# Fitting a minibinder to a cathepsin propeptide inhibitor domain protein

How does a small helical protein cover exposed aromatic rings while accommodating the lysines, polar side chains and backbone groups around them? That is the problem posed by this site on a cathepsin propeptide inhibitor domain-containing protein from Leptidea sinapis.

Target sequence: MATGRSLSEKPHYKLEDAPQLFEKFIKDYDRKYANDEDRKIHYDAFVRSLEKINKANASNTATFDINKFADYTPEESKHLFGLSKRT

Starting minibinder, 91 residues: SLYDLAKAFINNAEFAMKKDPKKIDDIVALFLNFLIMNDFDEEEAKEAKPEIKRAKKLIRKLRKMKKISKKTKKTLDNIEKALDDIEKAHQ

In silico complex, binder last:
């Protein structure tokens, strides 16, 4: 039985749905994790992203949604951004 | 810090505009993700004000590029709104 609403509307994600949302995210973006610990780290980061998306959509004029970086930890994001060819 | 984040965005986007325009979509998506994932205090917002102004100018320039996708245009608009919201939250 399908749970939740169409993703074409302004997003709001119930955190109890996070496991199913993460499975869909993994499939949609072809995410691969080294082991169970690595998967859990990124799941926790994904859940934090859902929380931030909900908060931002409630308090901002902008619209935020899941993107390809939704499972990135802060450290991974800083590494990618800071280590790109800026010199 | 927000200053460093804005500076990194500017540097990466300017490089991509010149050398690898295909990466602009990822750069803007990553920047937006940073803005929503981090809380910035009043001191950070104040210190970053000059770089935020520069980032907004670059966003408008990026929006005018001929081969910019609709998705990237929307992402750029959301970034500008997010930057405005950060500044207003600390006035």
């Amino acid at each position: 039985m399908a749970t939740g609403r169409s993703l074409s509307e302004k997003p709001h994600y119930k955190l109890e749905d996070a496991p199913q949302l993460f499975e869909k995210f993994i499939k949609d973006y072809d995410r691969k994790y080294a082991n169970d610990e690595d998967r859990k780290i990124h799941y926790d980061a994904f859940v934090r992203s859902l929380e931030k998306i909900n908060k931002a959509n409630a308090s901002n004029t902008a619209t935020f949604d899941i993107n390809k970086f939704a499972d990135y930890t802060p450290e991974e994001s800083k590494h990618l951004f800071g280590l790109s060819k800026r010199t | 810090s927000l200053y460093d984040l804005a500076k990194a965005f500017i540097n990466n986007a300017e490089f991509a505009m010149k050398k690898d325009p295909k990466k602009i979509d990822d750069i803007v998506a990553l920047f937006l993700n940073f803005l929503i994932m981090n809380d910035f205090d009043e001191e950070e917002a104040k210190e970053a004000k000059p770089e935020i102004k520069r980032a907004k100018k670059l966003i408008r320039k990026l929006r005018k590029m001929k081969k910019i996708s609709k998705k990237t245009k929307k992402t750029l608009d959301n970034i500008e709104k997010a930057l405005d919201d950060i500044e207003k939250a600390h006035q």

Every structure and binding effect here is computed rather than measured. Each design makes replacements in the template, the best binder so far, and is compared with it.

## F9I + N33L

Binder F9, in helix 1, rests on target F81; N33, in helix 2, grazes target N67, F69 and S77. Does F9I + N33L reduce binding?

Result: Yes, predicted binding falls. No reliable placement emerges, so contacts cannot explain why.

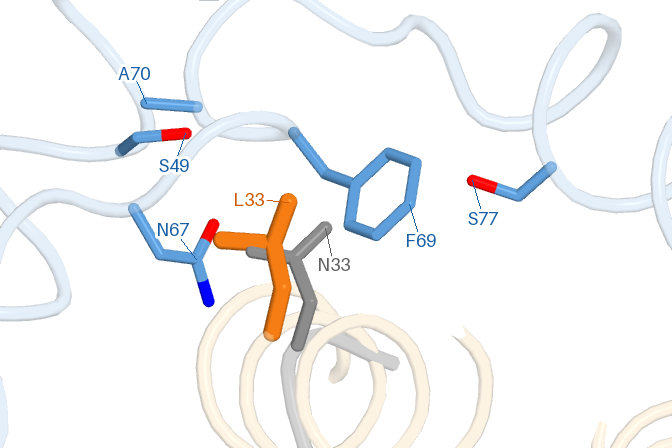
N33L near target N67, F69 and S77, with the old side chain gray, the new one orange and target residues blue. Each close-up shows one of several predicted models, with close polar atoms joined by dashes; the text counts only contacts that most of the models share.

## D26L + I27F + A82I

In helix 2, D26 forms a salt bridge with target K68, and I27 touches target F81. Helix 4's A82 meets target F64. Does D26L + I27F + A82I tighten or loosen the complex?

Result: It loosens the modelled complex. Hydrophobic contacts persist, but the salt bridge disappears and binder D85 releases target N60 and T61. Either loss could contribute.

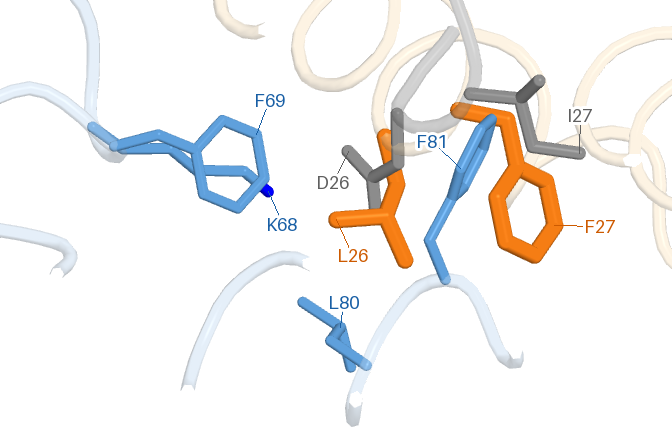
D26L and I27F beside target K68, F69 and F81.

## F15Y + L30E

Helix 1's F15 has no steady partner, while helix 2's L30 nestles among target F69, S77, L80 and F81. What does F15Y + L30E do to the interaction?

Result: The predicted interaction weakens. The binder's position is uncertain, but a carboxylate probably suits those greasy neighbors poorly.

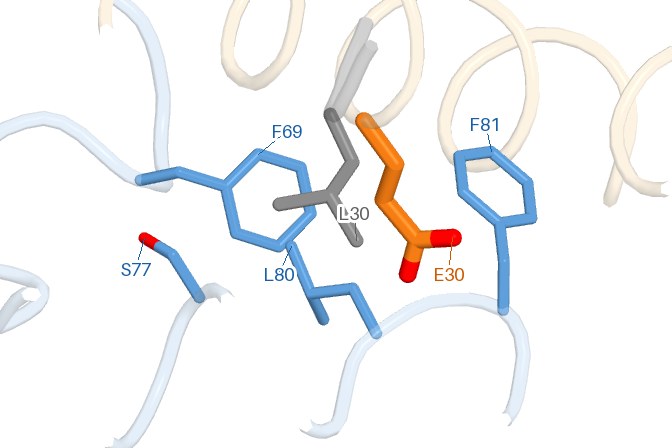
L30E among target F69, S77, L80 and F81.

## L5F + N12Y

Helix 1's L5 and N12 both touch target F81, with N12 hydrogen-bonding to its backbone. Does L5F + N12Y reduce binding?

Result: No, predicted binding holds, and the template stays. Y12 keeps the bond and F5 reaches target S77, K78 and L83. Binder I27 and F31 lose target F81, so gains and losses may cancel.

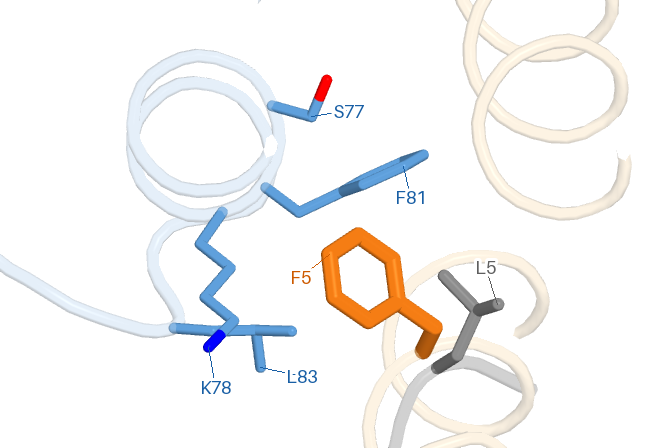
L5F with target S77, K78, F81 and L83.

## L30I + F31K + I36L

Along helix 2, L30 and F31 share target F81, and I36 meets target F64. Does L30I + F31K + I36L tighten or loosen the complex?

Result: The modelled complex loosens greatly, with no dependable arrangement. A new charge and altered branching may spoil the hydrophobic fit.

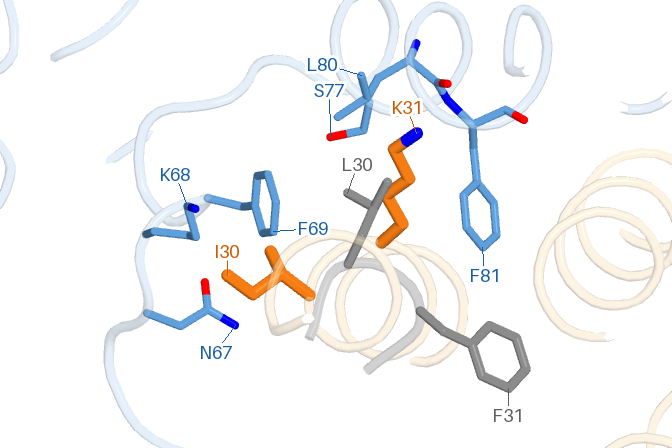
L30I and F31K, laid onto the template's pose, near target F69, L80 and F81.

## A29F + K81F

Helix 2's A29 touches target F69 and hydrogen-bonds through its backbone to target N67. Helix 4's K81 lies against target A62. What does A29F + K81F do?

Result: It loosens the predicted interaction. Neither ring finds a new partner, and the bond to target N67 goes, perhaps because F29 holds the backbone away.

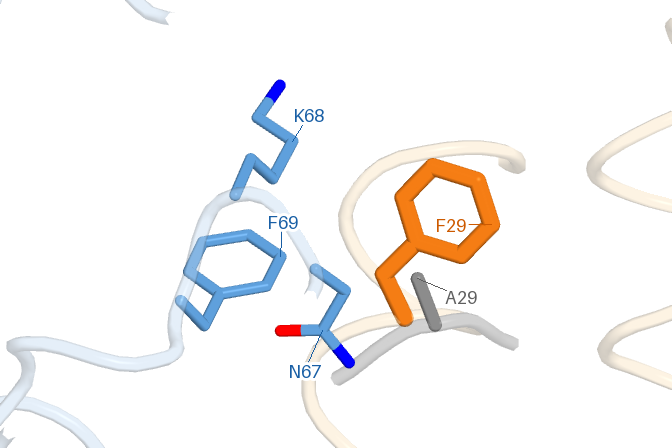
A29F beside target N67, K68 and F69.

## L5I + L32S + D85N

L5 touches target F81, and helix 2's L32 touches target F64. Helix 4's D85 meets target N60 and bonds to target T61's backbone. Does L5I + L32S + D85N reduce binding?

Result: No, predicted binding increases, making this the template. I5 and S32 only skim their partners, and N85 keeps just target N60. Binder I36, however, gains target I53 and A56, possibly because the smaller S32 lets helix 2 settle closer.

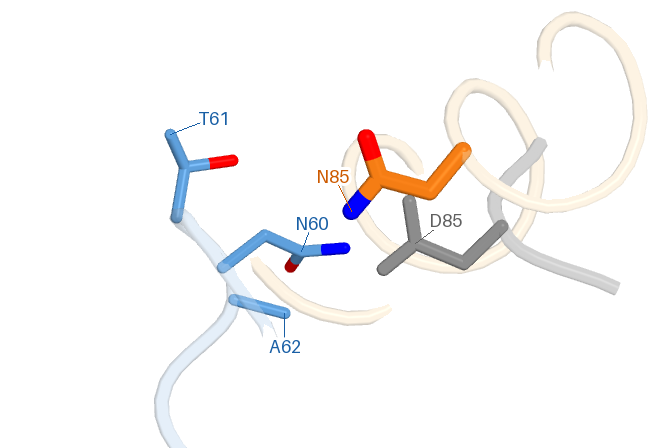
D85N near target N60, T61 and A62.

## A8S + L30Y + N85M

Helix 1's A8 contacts target F81 and L83, L30 sits between target F69 and F81, and N85 meets target N60. Does A8S + L30Y + N85M tighten or loosen the complex?

Result: It loosens the computed complex. Y30 loses target S77 and F81, and binder N12 loses its hydrogen bond. Tyrosine may fit leucine's space awkwardly.

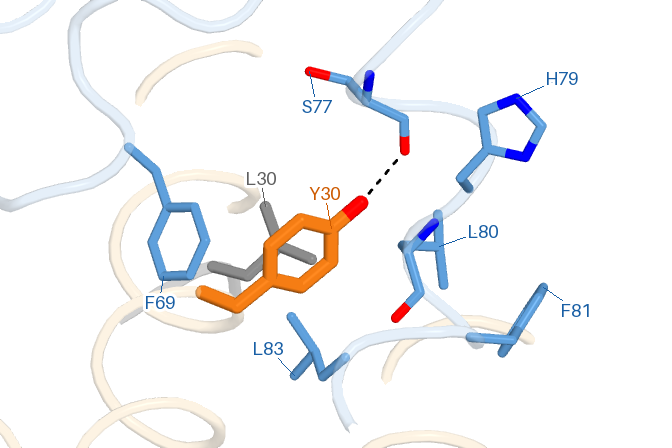
L30Y among target F69, S77, L80 and F81.

## D26W + L30Y + N85T

D26 pairs with target K68, L30 occupies the cluster around target L80, and N85 touches target N60. What does D26W + L30Y + N85T do?

Result: The predicted interaction weakens. Both new rings make broad contact, and Y30 bonds to target S77's backbone. That apparently cannot repay losing the salt bridge and binder N12's bond to target F81.

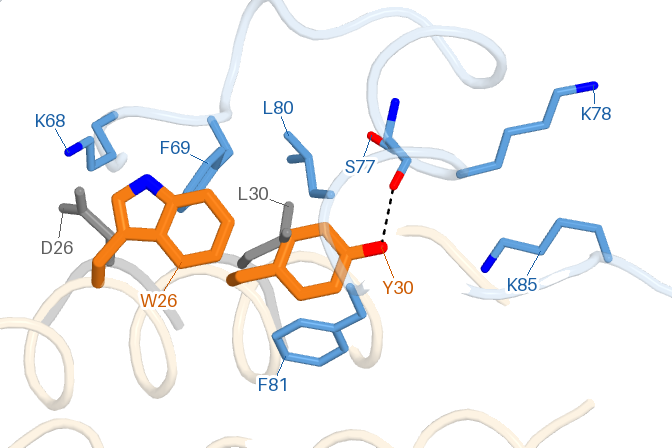
L30Y and D26W with target K68, F69, S77 and F81.

## L30V + A82D

L30 reaches target F69, S77, L80 and F81, while A82 faces target F64. Does L30V + A82D reduce binding?

Result: Yes, predicted binding drops. The shorter valine loses target S77, and D82 puts a charge against target F64. Both are plausible costs.

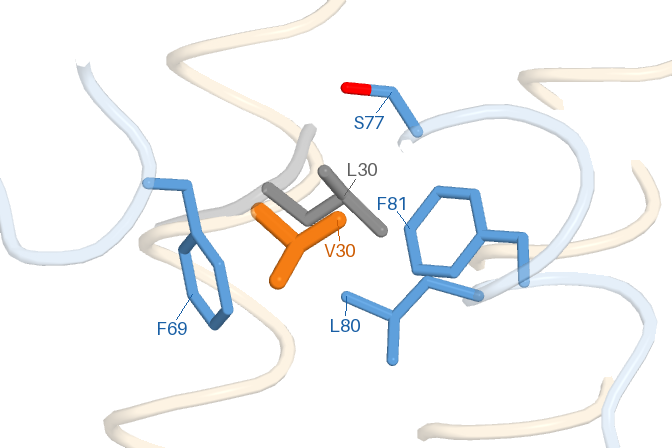
L30V among target F69, S77, L80 and F81.

## N33Q + A82F

N33 only brushes target S49, N67, F69 and S77; A82 contacts target F64. Does N33Q + A82F tighten or loosen the complex?

Result: It tightens the modelled complex and becomes the template. Q33, one carbon longer, hydrogen-bonds to target S49 and leans on target F69, while F82 offers target F64 an aromatic partner. Either or both may help.

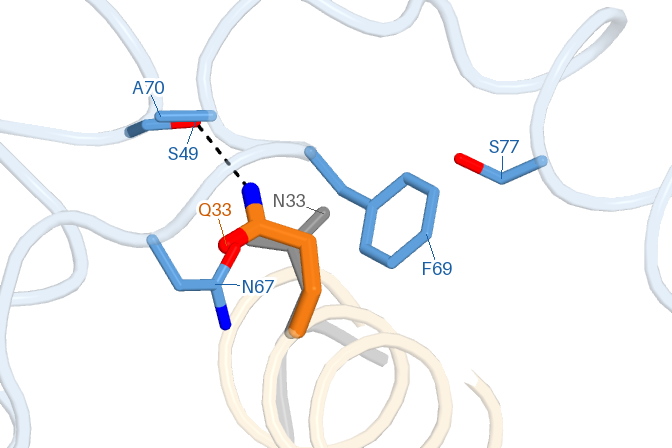
N33Q near target S49, N67 and F69.

## I36V + N78S

I36 contacts target K52, I53, A56 and F64, and helix 4's N78 bonds to target T63's backbone. What does I36V + N78S do?

Result: Nothing notable; the predicted interaction holds and the template stays. V36 gives up only target A56 and S78 keeps the bond, so the smaller residues seem sufficient.

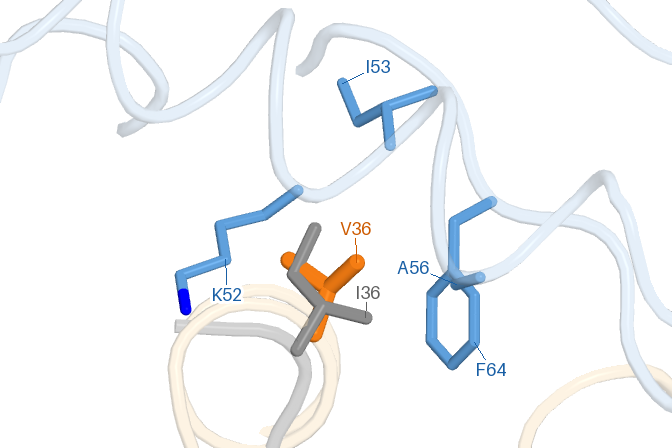
I36V with target K52, I53, A56 and F64.

## D4Y + F34H

Helix 1's D4 grazes target L83, while helix 2's F34 covers target S77, K78, F81 and L83. Does D4Y + F34H reduce binding?

Result: No, predicted binding rises, and both replacements enter the template. H34 retains target F81 and hydrogen-bonds to target S77's backbone. Since Y4 makes no lasting contact, histidine's polar ring is the likelier cause, though it is not tested alone.

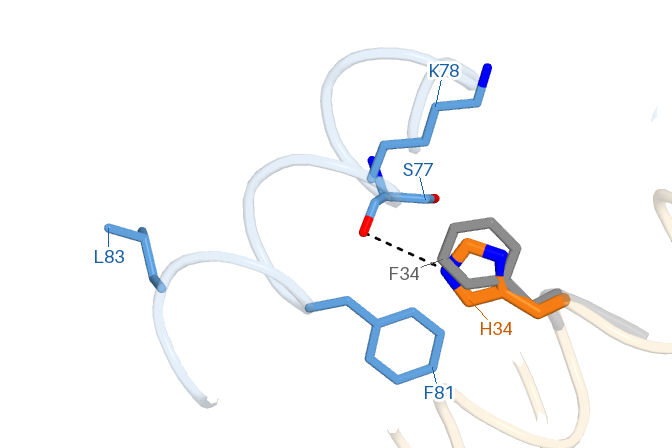
F34H beside target S77, K78 and F81.

## N12Y + A29T

N12 now touches target S84. A29 sits against target N67 and F69, its backbone bonding to the former. Does N12Y + A29T tighten or loosen the complex?

Result: Neither; modelled binding is about the same, and the template stays. Y12 bonds to the target backbone at F81 and G82, perhaps offsetting the bond lost at binder position 29.

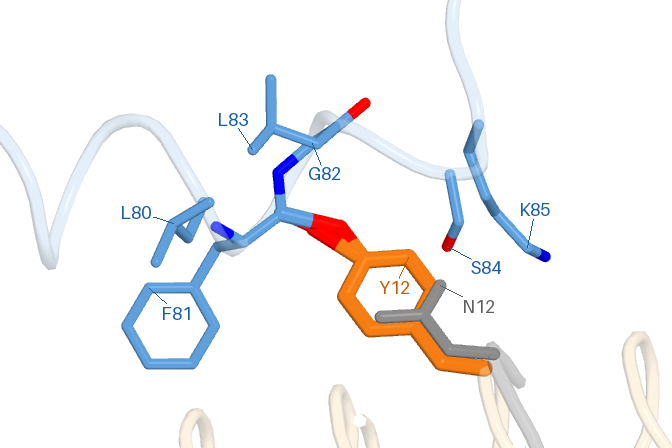
N12Y near target F81, G82 and S84.

## Q33N + F82A

Q33 bonds to target S49 and touches target F69; F82 contacts target N60 and F64. What does Q33N + F82A do?

Result: It loosens the predicted interaction. N33 loses the hydrogen bond and A82 keeps only target F64, again suggesting that reach matters at one or both positions.

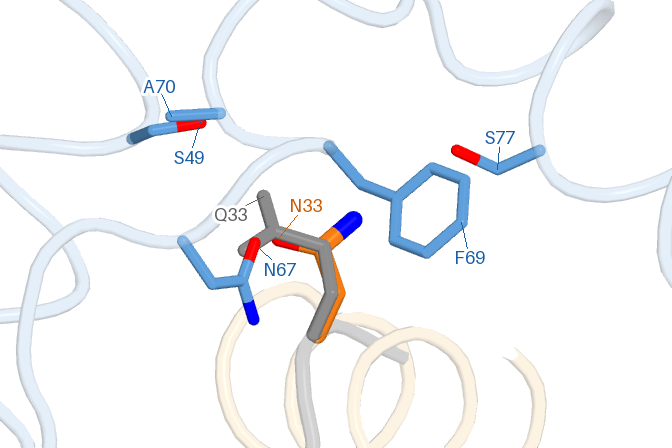
Q33N near target S49, N67 and F69.

## N12S + H34F + F82N

N12 meets target S84, H34 bonds to target S77, and F82 lies against target N60 and F64. Does N12S + H34F + F82N reduce binding?

Result: Yes, predicted binding falls sharply. S12 makes little contact, F34 cannot form histidine's bond, and N82 presents an amide to target F64. These costs probably accumulate.

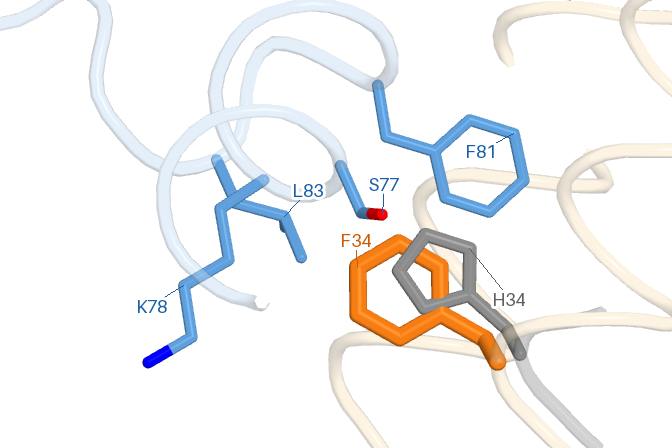
H34F beside target S77, K78 and F81.

## D26E + I36E + M37L

On helix 2, D26 pairs with target K68, I36 sits by target I53 and F64, and M37 spans target R48, S49 and K52. Does D26E + I36E + M37L tighten or loosen the complex?

Result: The modelled complex is far looser, with no trustworthy placement. Charged E36 on a largely nonpolar patch is one suspect.

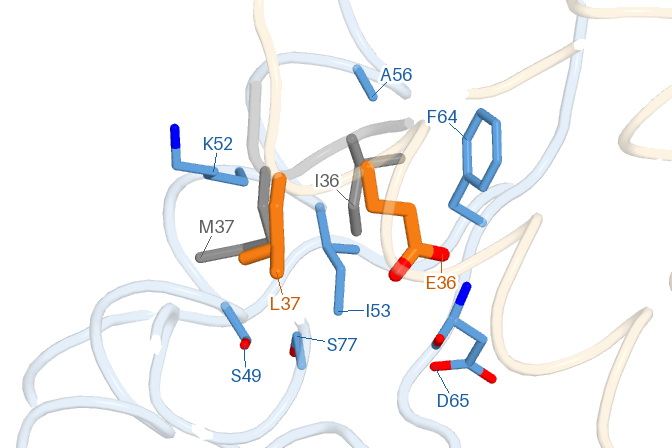
I36E and M37L near target S49, K52, I53 and F64.

## What this target wants

The best design carries D4Y + L5I + L32S + N33Q + F34H + A82F + D85N. It has a confidently modelled interface and is predicted to bind far better than the start.

Final sequence: SLYYIAKAFINNAEFAMKKDPKKIDDIVALFSQHLIMNDFDEEEAKEAKPEIKRAKKLIRKLRKMKKISKKTKKTLDNIEKFLDNIEKAHQ

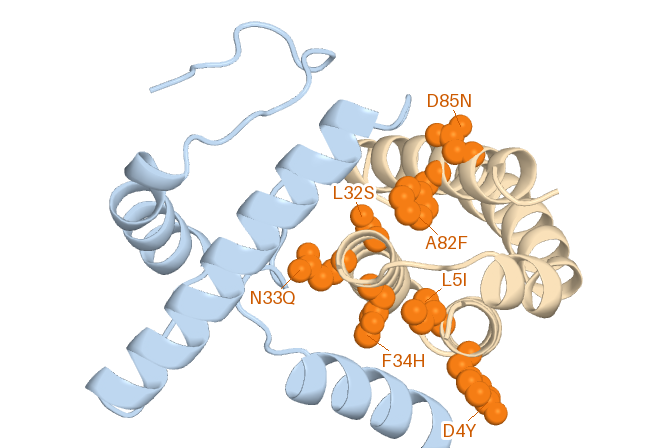
The final complex, with the target pale blue, the binder pale orange and side chains that differ from the start as orange spheres.

The predictions favor an interface carried by binder helix 2. They prefer leucine at 30 against target F69, L80 and F81, and isoleucine or valine at 36 against target I53 and F64, with binder M37 alongside. Polar links surround this core: D26 to target K68, the backbone of small A29 to target N67, Q33 to target S49, and H34 to target S77's backbone.

On helix 4, the favored combination is an aromatic ring at 82 for target F64, with hydrogen-bonding side chains at 78 and 85 for target T63 and N60. On helix 1, A8 stays against target F81, while larger rings at 5 and 12 bring no clear gain.

The predictions argue against replacing binder L30 or D26, crowding position 29, or putting charges at 30, 31, 36 or 82. Because replacements always come in groups, each of these single-position lessons remains an inference.